The target is Immunity protein 10 from Pseudomonas: MQLTSALIFANPADDEEDNLATLGSNSTKGELFIMSRYPDENEIDLLLDEEGDTLRDIKVTLGATRLLIETAPGATDLFGGDDVLEISLENALGDLDEVEQALKVILKDIGTFVSER

The starting design is a minibinder of 69 residues: SEEKQAILKKLYRLEHIANEVRRNIAESENEEEKEQSKRFLAGLKVYASMLFAMLGDDEVAELKRRILN

A model of the two together, with the target as the first chain:
Amino acid sequence: MQLTSALIFANPADDEEDNLATLGSNSTKGELFIMSRYPDENEIDLLLDEEGDTLRDIKVTLGATRLLIETAPGATDLFGGDDVLEISLENALGDLDEVEQALKVILKDIGTFVSER
Amino acid sequence: SEEKQAILKKLYRLEHIANEVRRNIAESENEEEKEQSKRFLAGLKVYASMLFAMLGDDEVAELKRRILN
């Protein structure tokens, strides 16, 4: 599944909500994607539009022009039958340094973060 | 119930994310960023409305008002 982001935002730690780490994207077509985690929990909460899932052991790759989210085969139905979500960041508003910090928190100990930046 | 508590936990996460987005809207000097943030907030409200319908509990009316308004 592929989306083109218009806006990406992140918060590595929200001290008002038990340090909730979040990453969110709004696509150019209005598609909503949210990834969040309380750092002391062992699962990641995912939302894509009107559908949600809770996963672990995901791999996320952050590049200068894309965000790639990879799951184990059949781990989720969120990506339209695919095991991968690619989000183009080429024209997105957002702060990729902040996105990177949030992803490191979200994936710590339970997934894989790869930086191509 | 455990199902209701799981839905409530998701709703509290969404409230917090919505408040962060509202702050970004209020503080942004970029009109395109404001517009995209408003669209993101609208999408979040759609998902929250679905969770509130699944919950079906009037005791959370204040939480519903805080997220959807």

The site spans target strands bearing Leu7, Phe9, Leu32, Ile34, Asp45 and Leu47, and loops bearing Asp14, Glu17, Tyr38, Glu41 and Glu50, among others. All structures and binding outcomes here are computed, and none is measured. Each round alters the best design so far, called the template.

Problem: Predict the consequence of p.Ser37Phe, in binder helix 2, for target engagement.

Solution: Much stronger engagement is predicted. The starting design cannot be placed reliably on the target, whereas the variant can, with its Phe37 against target Leu7 and Phe9. A ring plausibly covers this hydrophobic patch as a small, polar serine cannot. The variant becomes the template.

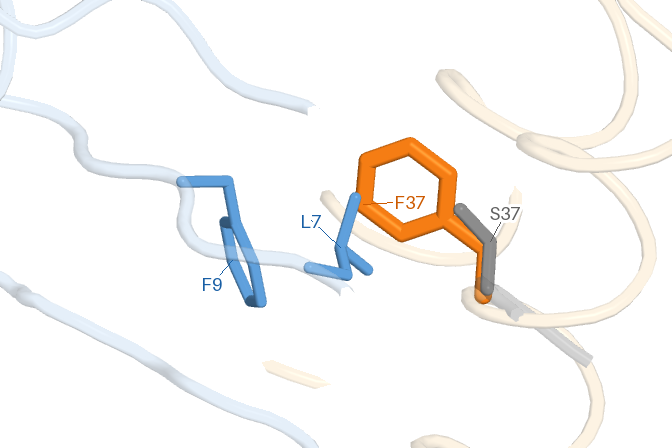
The p.Ser37Phe substitution, with the old side chain in gray, the new in orange, and target Leu7 and Phe9 in blue. In every panel, a dashed line is a polar contact in that particular model; only those that persist from model to model count as bonds in the text.

Problem: Is p.Arg13Tyr, in binder helix 1, a predicted gain-of-affinity substitution?

Solution: No, computed affinity falls sharply. Binder Arg13 lies against target Leu20 and Tyr38, hydrogen-bonds to Ser36 and forms a salt bridge with Asp45. Tyrosine still touches target Tyr38 and Asp45 and hydrogen-bonds to Glu41, while binder His16 and Asn19 gain hydrogen bonds. These apparently cannot replace arginine's charge and reach, and the template keeps Arg13.

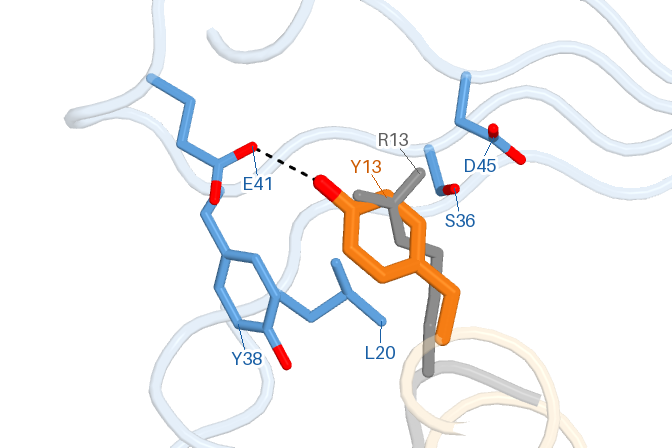
The p.Arg13Tyr substitution beside target Leu20, Ser36, Tyr38, Glu41 and Asp45.

Problem: Does p.Lys10Glu, in helix 1, improve modelled recognition of the target?

Solution: No, predicted recognition worsens. Binder Lys10 forms a salt bridge with target Asp45; with glutamate, the binder sits differently and the new side chain only grazes target Asn26. Repulsion between the two acids may drive the shift. Lys10 stays.

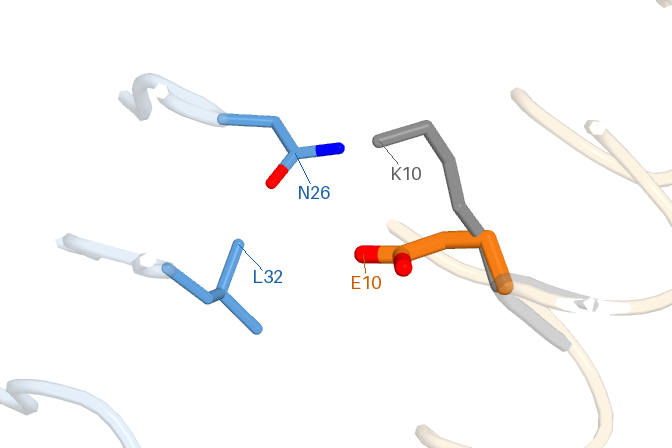
The p.Lys10Glu substitution near target Asn26 and Leu32, with the old binder laid onto the new pose.

Problem: Say p.Ile17Ser is built into helix 1. Gain, loss, or no real change in predicted binding?

Solution: A large predicted loss. Binder Ile17 rests on target Thr22 and Ile34, and with serine there is no dependable model of the complex. Serine is probably too short and polar to fill this space over the strands. The template retains Ile17.

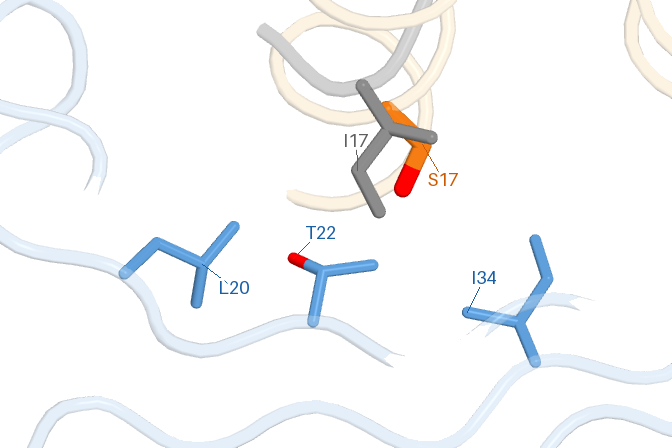
The p.Ile17Ser substitution with target Leu20, Thr22 and Ile34.

Problem: Is the target expected to be bound less tightly after p.Val60Pro, in a binder loop?

Solution: No, more tightly, by prediction. Neither valine nor proline makes a lasting contact with the target. Elsewhere, binder His16 trades target Glu17 for Asp18, and binder Ile17 picks up target Leu20. Proline may stiffen the loop, but the contacts do not clearly explain the gain. The template now carries Pro60.

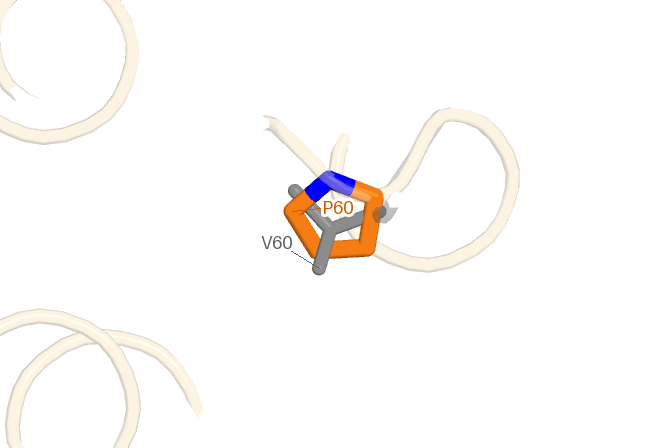
The p.Val60Pro substitution, with no target residue near enough to draw.

Problem: Which better describes the variant with p.Glu20Ile in helix 1 and p.Phe40Ile in helix 2: a stronger predicted binder than the template, or a weaker one?

Solution: A stronger one, as modelled. Binder Glu20 hydrogen-bonds to target Asn11, whereas isoleucine leans on target Asp14 and Glu17. Binder Ile40 keeps phenylalanine's contacts with target Phe9, Asn26 and Leu32 but gives up Gly24, Ser25 and Ile34. Removing an acid near an acidic loop may help, as may a trimmer side chain over the strands, but neither substitution can be credited alone. Both enter the template.

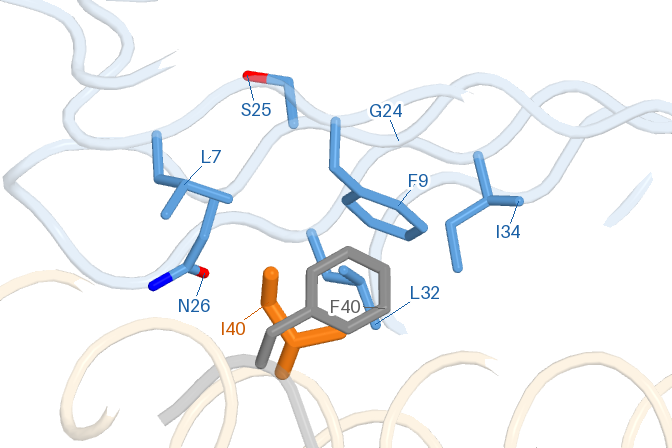
The p.Phe40Ile substitution among target residues including Phe9, Asn26, Leu32 and Ile34.

Problem: Predict what p.Met50Arg, in helix 2, does to target engagement.

Solution: Essentially no change is predicted. Binder Met50 lies against target Glu50, and arginine keeps that contact while adding a salt bridge. Competition from water may leave such a pair worth little. The template keeps Met50.

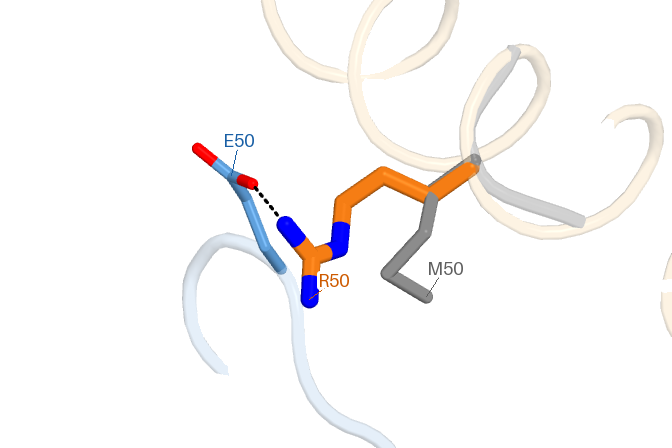
The p.Met50Arg substitution beside target Glu50.

Problem: Is p.Arg23Lys, in helix 1, modelled as a gain-of-affinity substitution?

Solution: No, computed affinity is about the same. Binder Arg23 forms salt bridges with target Asp14 and Glu16; lysine keeps both and also reaches Glu17. The two bases seem interchangeable beside this loop, and Arg23 stays.

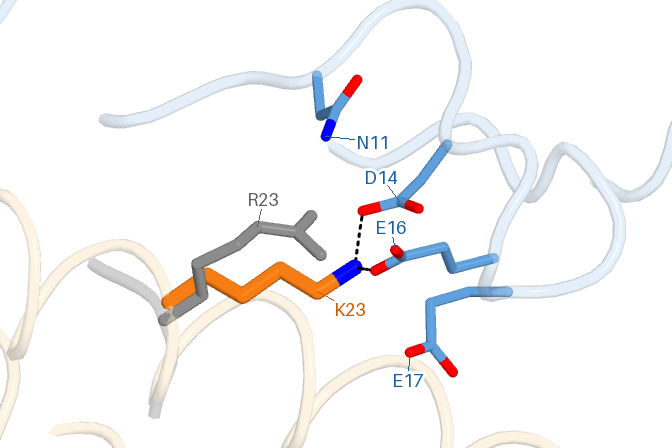
The p.Arg23Lys substitution with target Asn11, Asp14, Glu16 and Glu17.

Problem: Does p.Arg23Met confer improved recognition in the prediction?

Solution: No, modelled recognition is largely unaffected. Methionine loses the bridges to target Asp14 and Glu16 and finds no consistent partner, while nearby contacts rearrange, with binder His16 leaving target Glu17 and meeting Leu20. Positive charge at binder position 23 thus appears dispensable. The template stands.

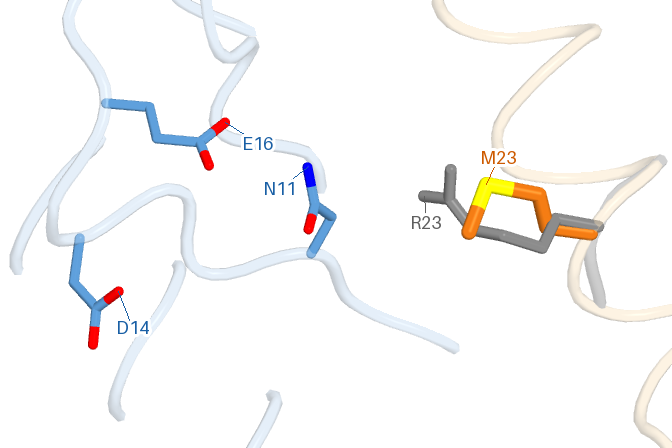
The p.Arg23Met substitution with target Asn11, Asp14 and Glu16.

Problem: Say p.Arg13Asp goes into helix 1. Gain, loss, or no real change in computed binding?

Solution: A large computed loss. In this template, Arg13 forms salt bridges with target Glu41 and Asp45, hydrogen-bonds to Ser36 and lies along Tyr38. The aspartate variant has no trustworthy placement, plausibly because a short acid now faces two others. Together with tyrosine, it suggests that this position needs a long, positive side chain. Arg13 remains.

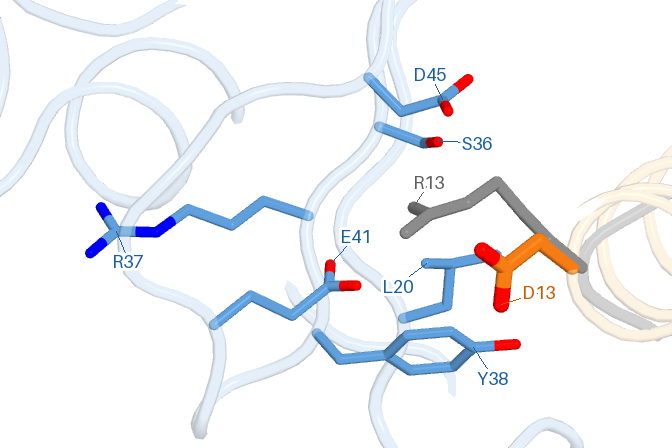
The p.Arg13Asp variant laid onto the earlier design's pose, near target Ser36, Tyr38, Glu41 and Asp45.

Problem: Will the modelled target be bound less tightly after p.Phe37His, in helix 2?

Solution: No, about equally tightly, by prediction. Histidine covers target Leu7 and Phe9 as phenylalanine does. Since both fare well where serine does not, a flat ring of sufficient size may matter more than strict hydrophobicity. The template keeps Phe37.

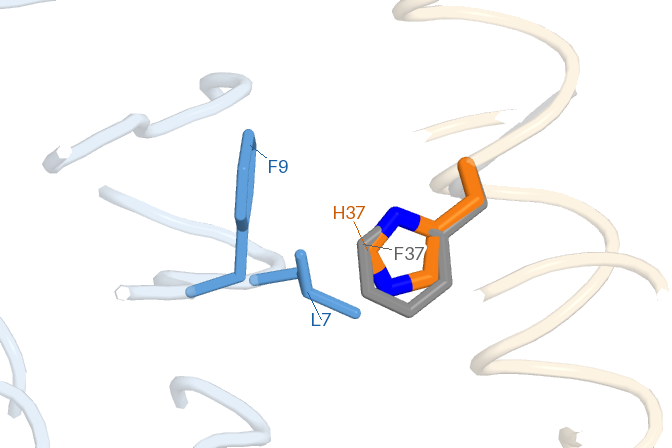
The p.Phe37His substitution beside target Leu7 and Phe9.

Problem: With p.Asn30Asp in a loop and p.Tyr47Phe in helix 2, is the binder predicted to be stronger than the template, or weaker?

Solution: Neither; predicted binding is comparable. Binder position 30 has no persistent target contact in either form. Binder Phe47, like tyrosine, rests on target Leu47, Glu50 and Glu51, suggesting that the hydroxyl adds little. Neither substitution is carried forward.

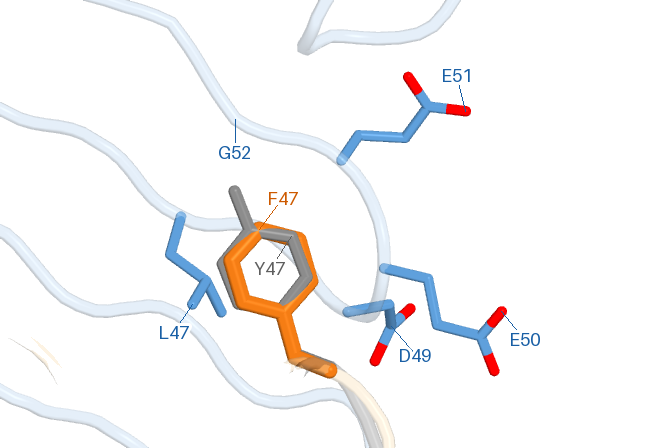
The p.Tyr47Phe substitution among target residues including Leu47, Glu50 and Glu51.

Problem: Predict the consequence for engagement of p.Gly43Lys with p.Tyr47Phe, both in helix 2.

Solution: Expected engagement hardly changes. Binder Gly43 just brushes target Leu32, whereas lysine lies against Gly30 and Leu32, hydrogen-bonds to the Gly30 backbone and forms a salt bridge with Asp49. Binder Phe47 keeps target Leu47 and Glu50 but loses Glu51, and binder Ile17 and Leu44 shed some packing. These changes may offset one another. The template is unchanged.

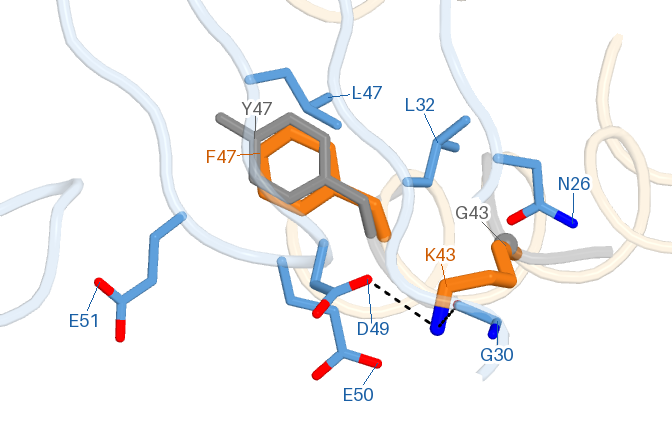
The p.Gly43Lys and p.Tyr47Phe substitutions near target Gly30, Leu32, Leu47, Asp49 and Glu50.

Problem: Is p.Tyr47Leu expected to be a gain-of-affinity substitution?

Solution: No, predicted affinity stays about level. The binder's leucine retains tyrosine's contacts with target Leu47 and Glu50, though not Glu51, so a ring seems unnecessary. Losses elsewhere include the bridge from binder Lys10 to target Asp45, hinting that p.Lys10Glu suffers more from its added acid than from the missing bridge. The template retains Tyr47.

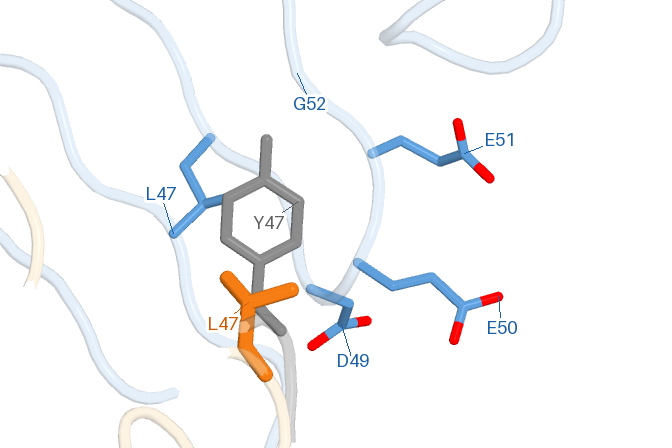
The p.Tyr47Leu substitution near target Leu47, Glu50 and Glu51.

Problem: Does p.Ile40Val, in helix 2, improve computed recognition?

Solution: No, computed recognition is much the same. Valine meets target Phe9, Asn26 and Leu32 just as isoleucine does, although binder Glu33 slips off target Leu7. Either branched hydrophobic residue seems to suffice, and Ile40 stays.

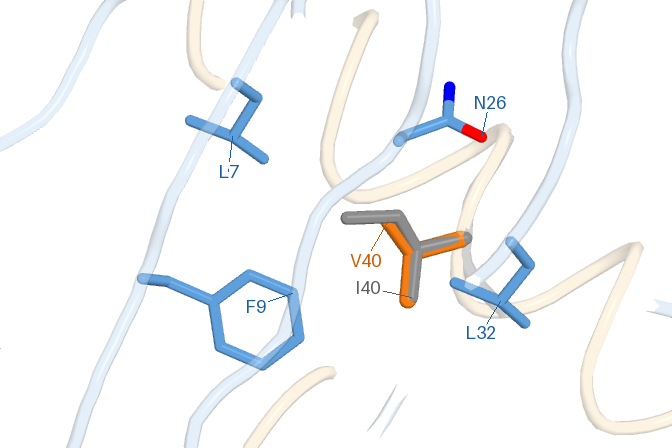
The p.Ile40Val substitution with target Leu7, Phe9, Asn26 and Leu32.

Problem: Say helix 1 receives p.Lys9Glu. Gain, loss, or no real change in modelled binding?

Solution: No real change is predicted. Binder Lys9 forms a salt bridge with target Glu41, and glutamate holds no regular contact with the target. The bridge may be redundant, since binder Arg13 pairs with the same acid in the template. Lys9 is retained.

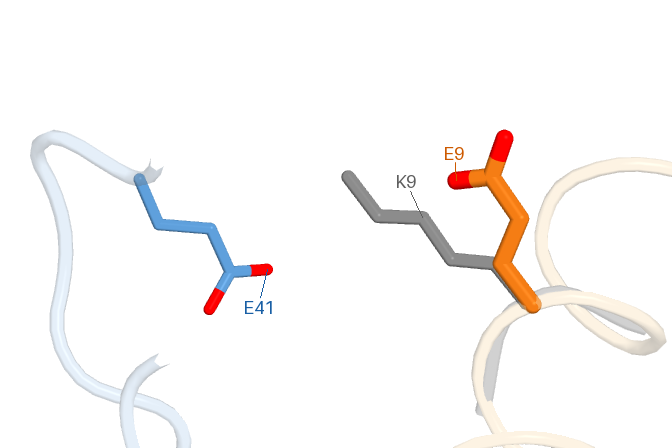
The p.Lys9Glu substitution beside target Glu41.

The best design overall carries p.Glu20Ile, p.Ser37Phe, p.Phe40Ile and p.Val60Pro, has a confidently modelled interface, and is predicted to bind far better than the start: SEEKQAILKKLYRLEHIANIVRRNIAESENEEEKEQFKRILAGLKVYASMLFAMLGDDEPAELKRRILN

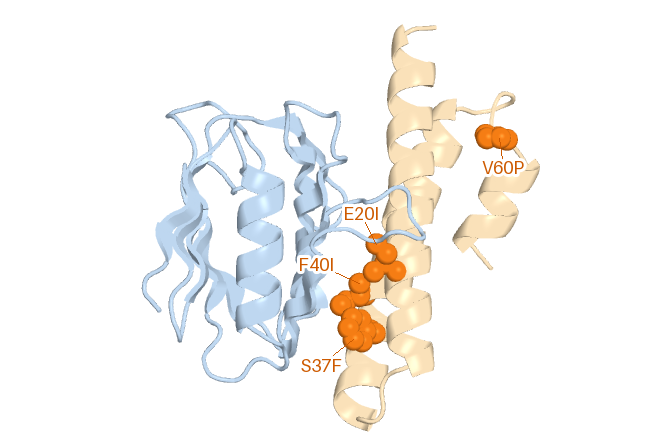
The final complex, with the target pale blue, the binder pale orange, and side chains that differ from the start as orange spheres.

What, then, does this target want? The predictions favor an interface carried by binder positions 13, 17 and 37: arginine at 13 to reach target Ser36, Glu41 and Asp45, a hydrophobic residue such as isoleucine at 17 over target Ile34, and a phenylalanine or histidine ring at 37 against target Leu7 and Phe9. They also favor proline at binder position 60, and isoleucine at 20 together with isoleucine or valine at 40.

Binder positions 9, 23, 30, 43, 47 and 50 tolerate the substitutions tried, and extra salt bridges from 23, 43 or 50 bring no clear predicted gain. What the predictions advise against in the binder is an acid at 10 or 13, tyrosine at 13, and a small, polar serine at 17 or 37.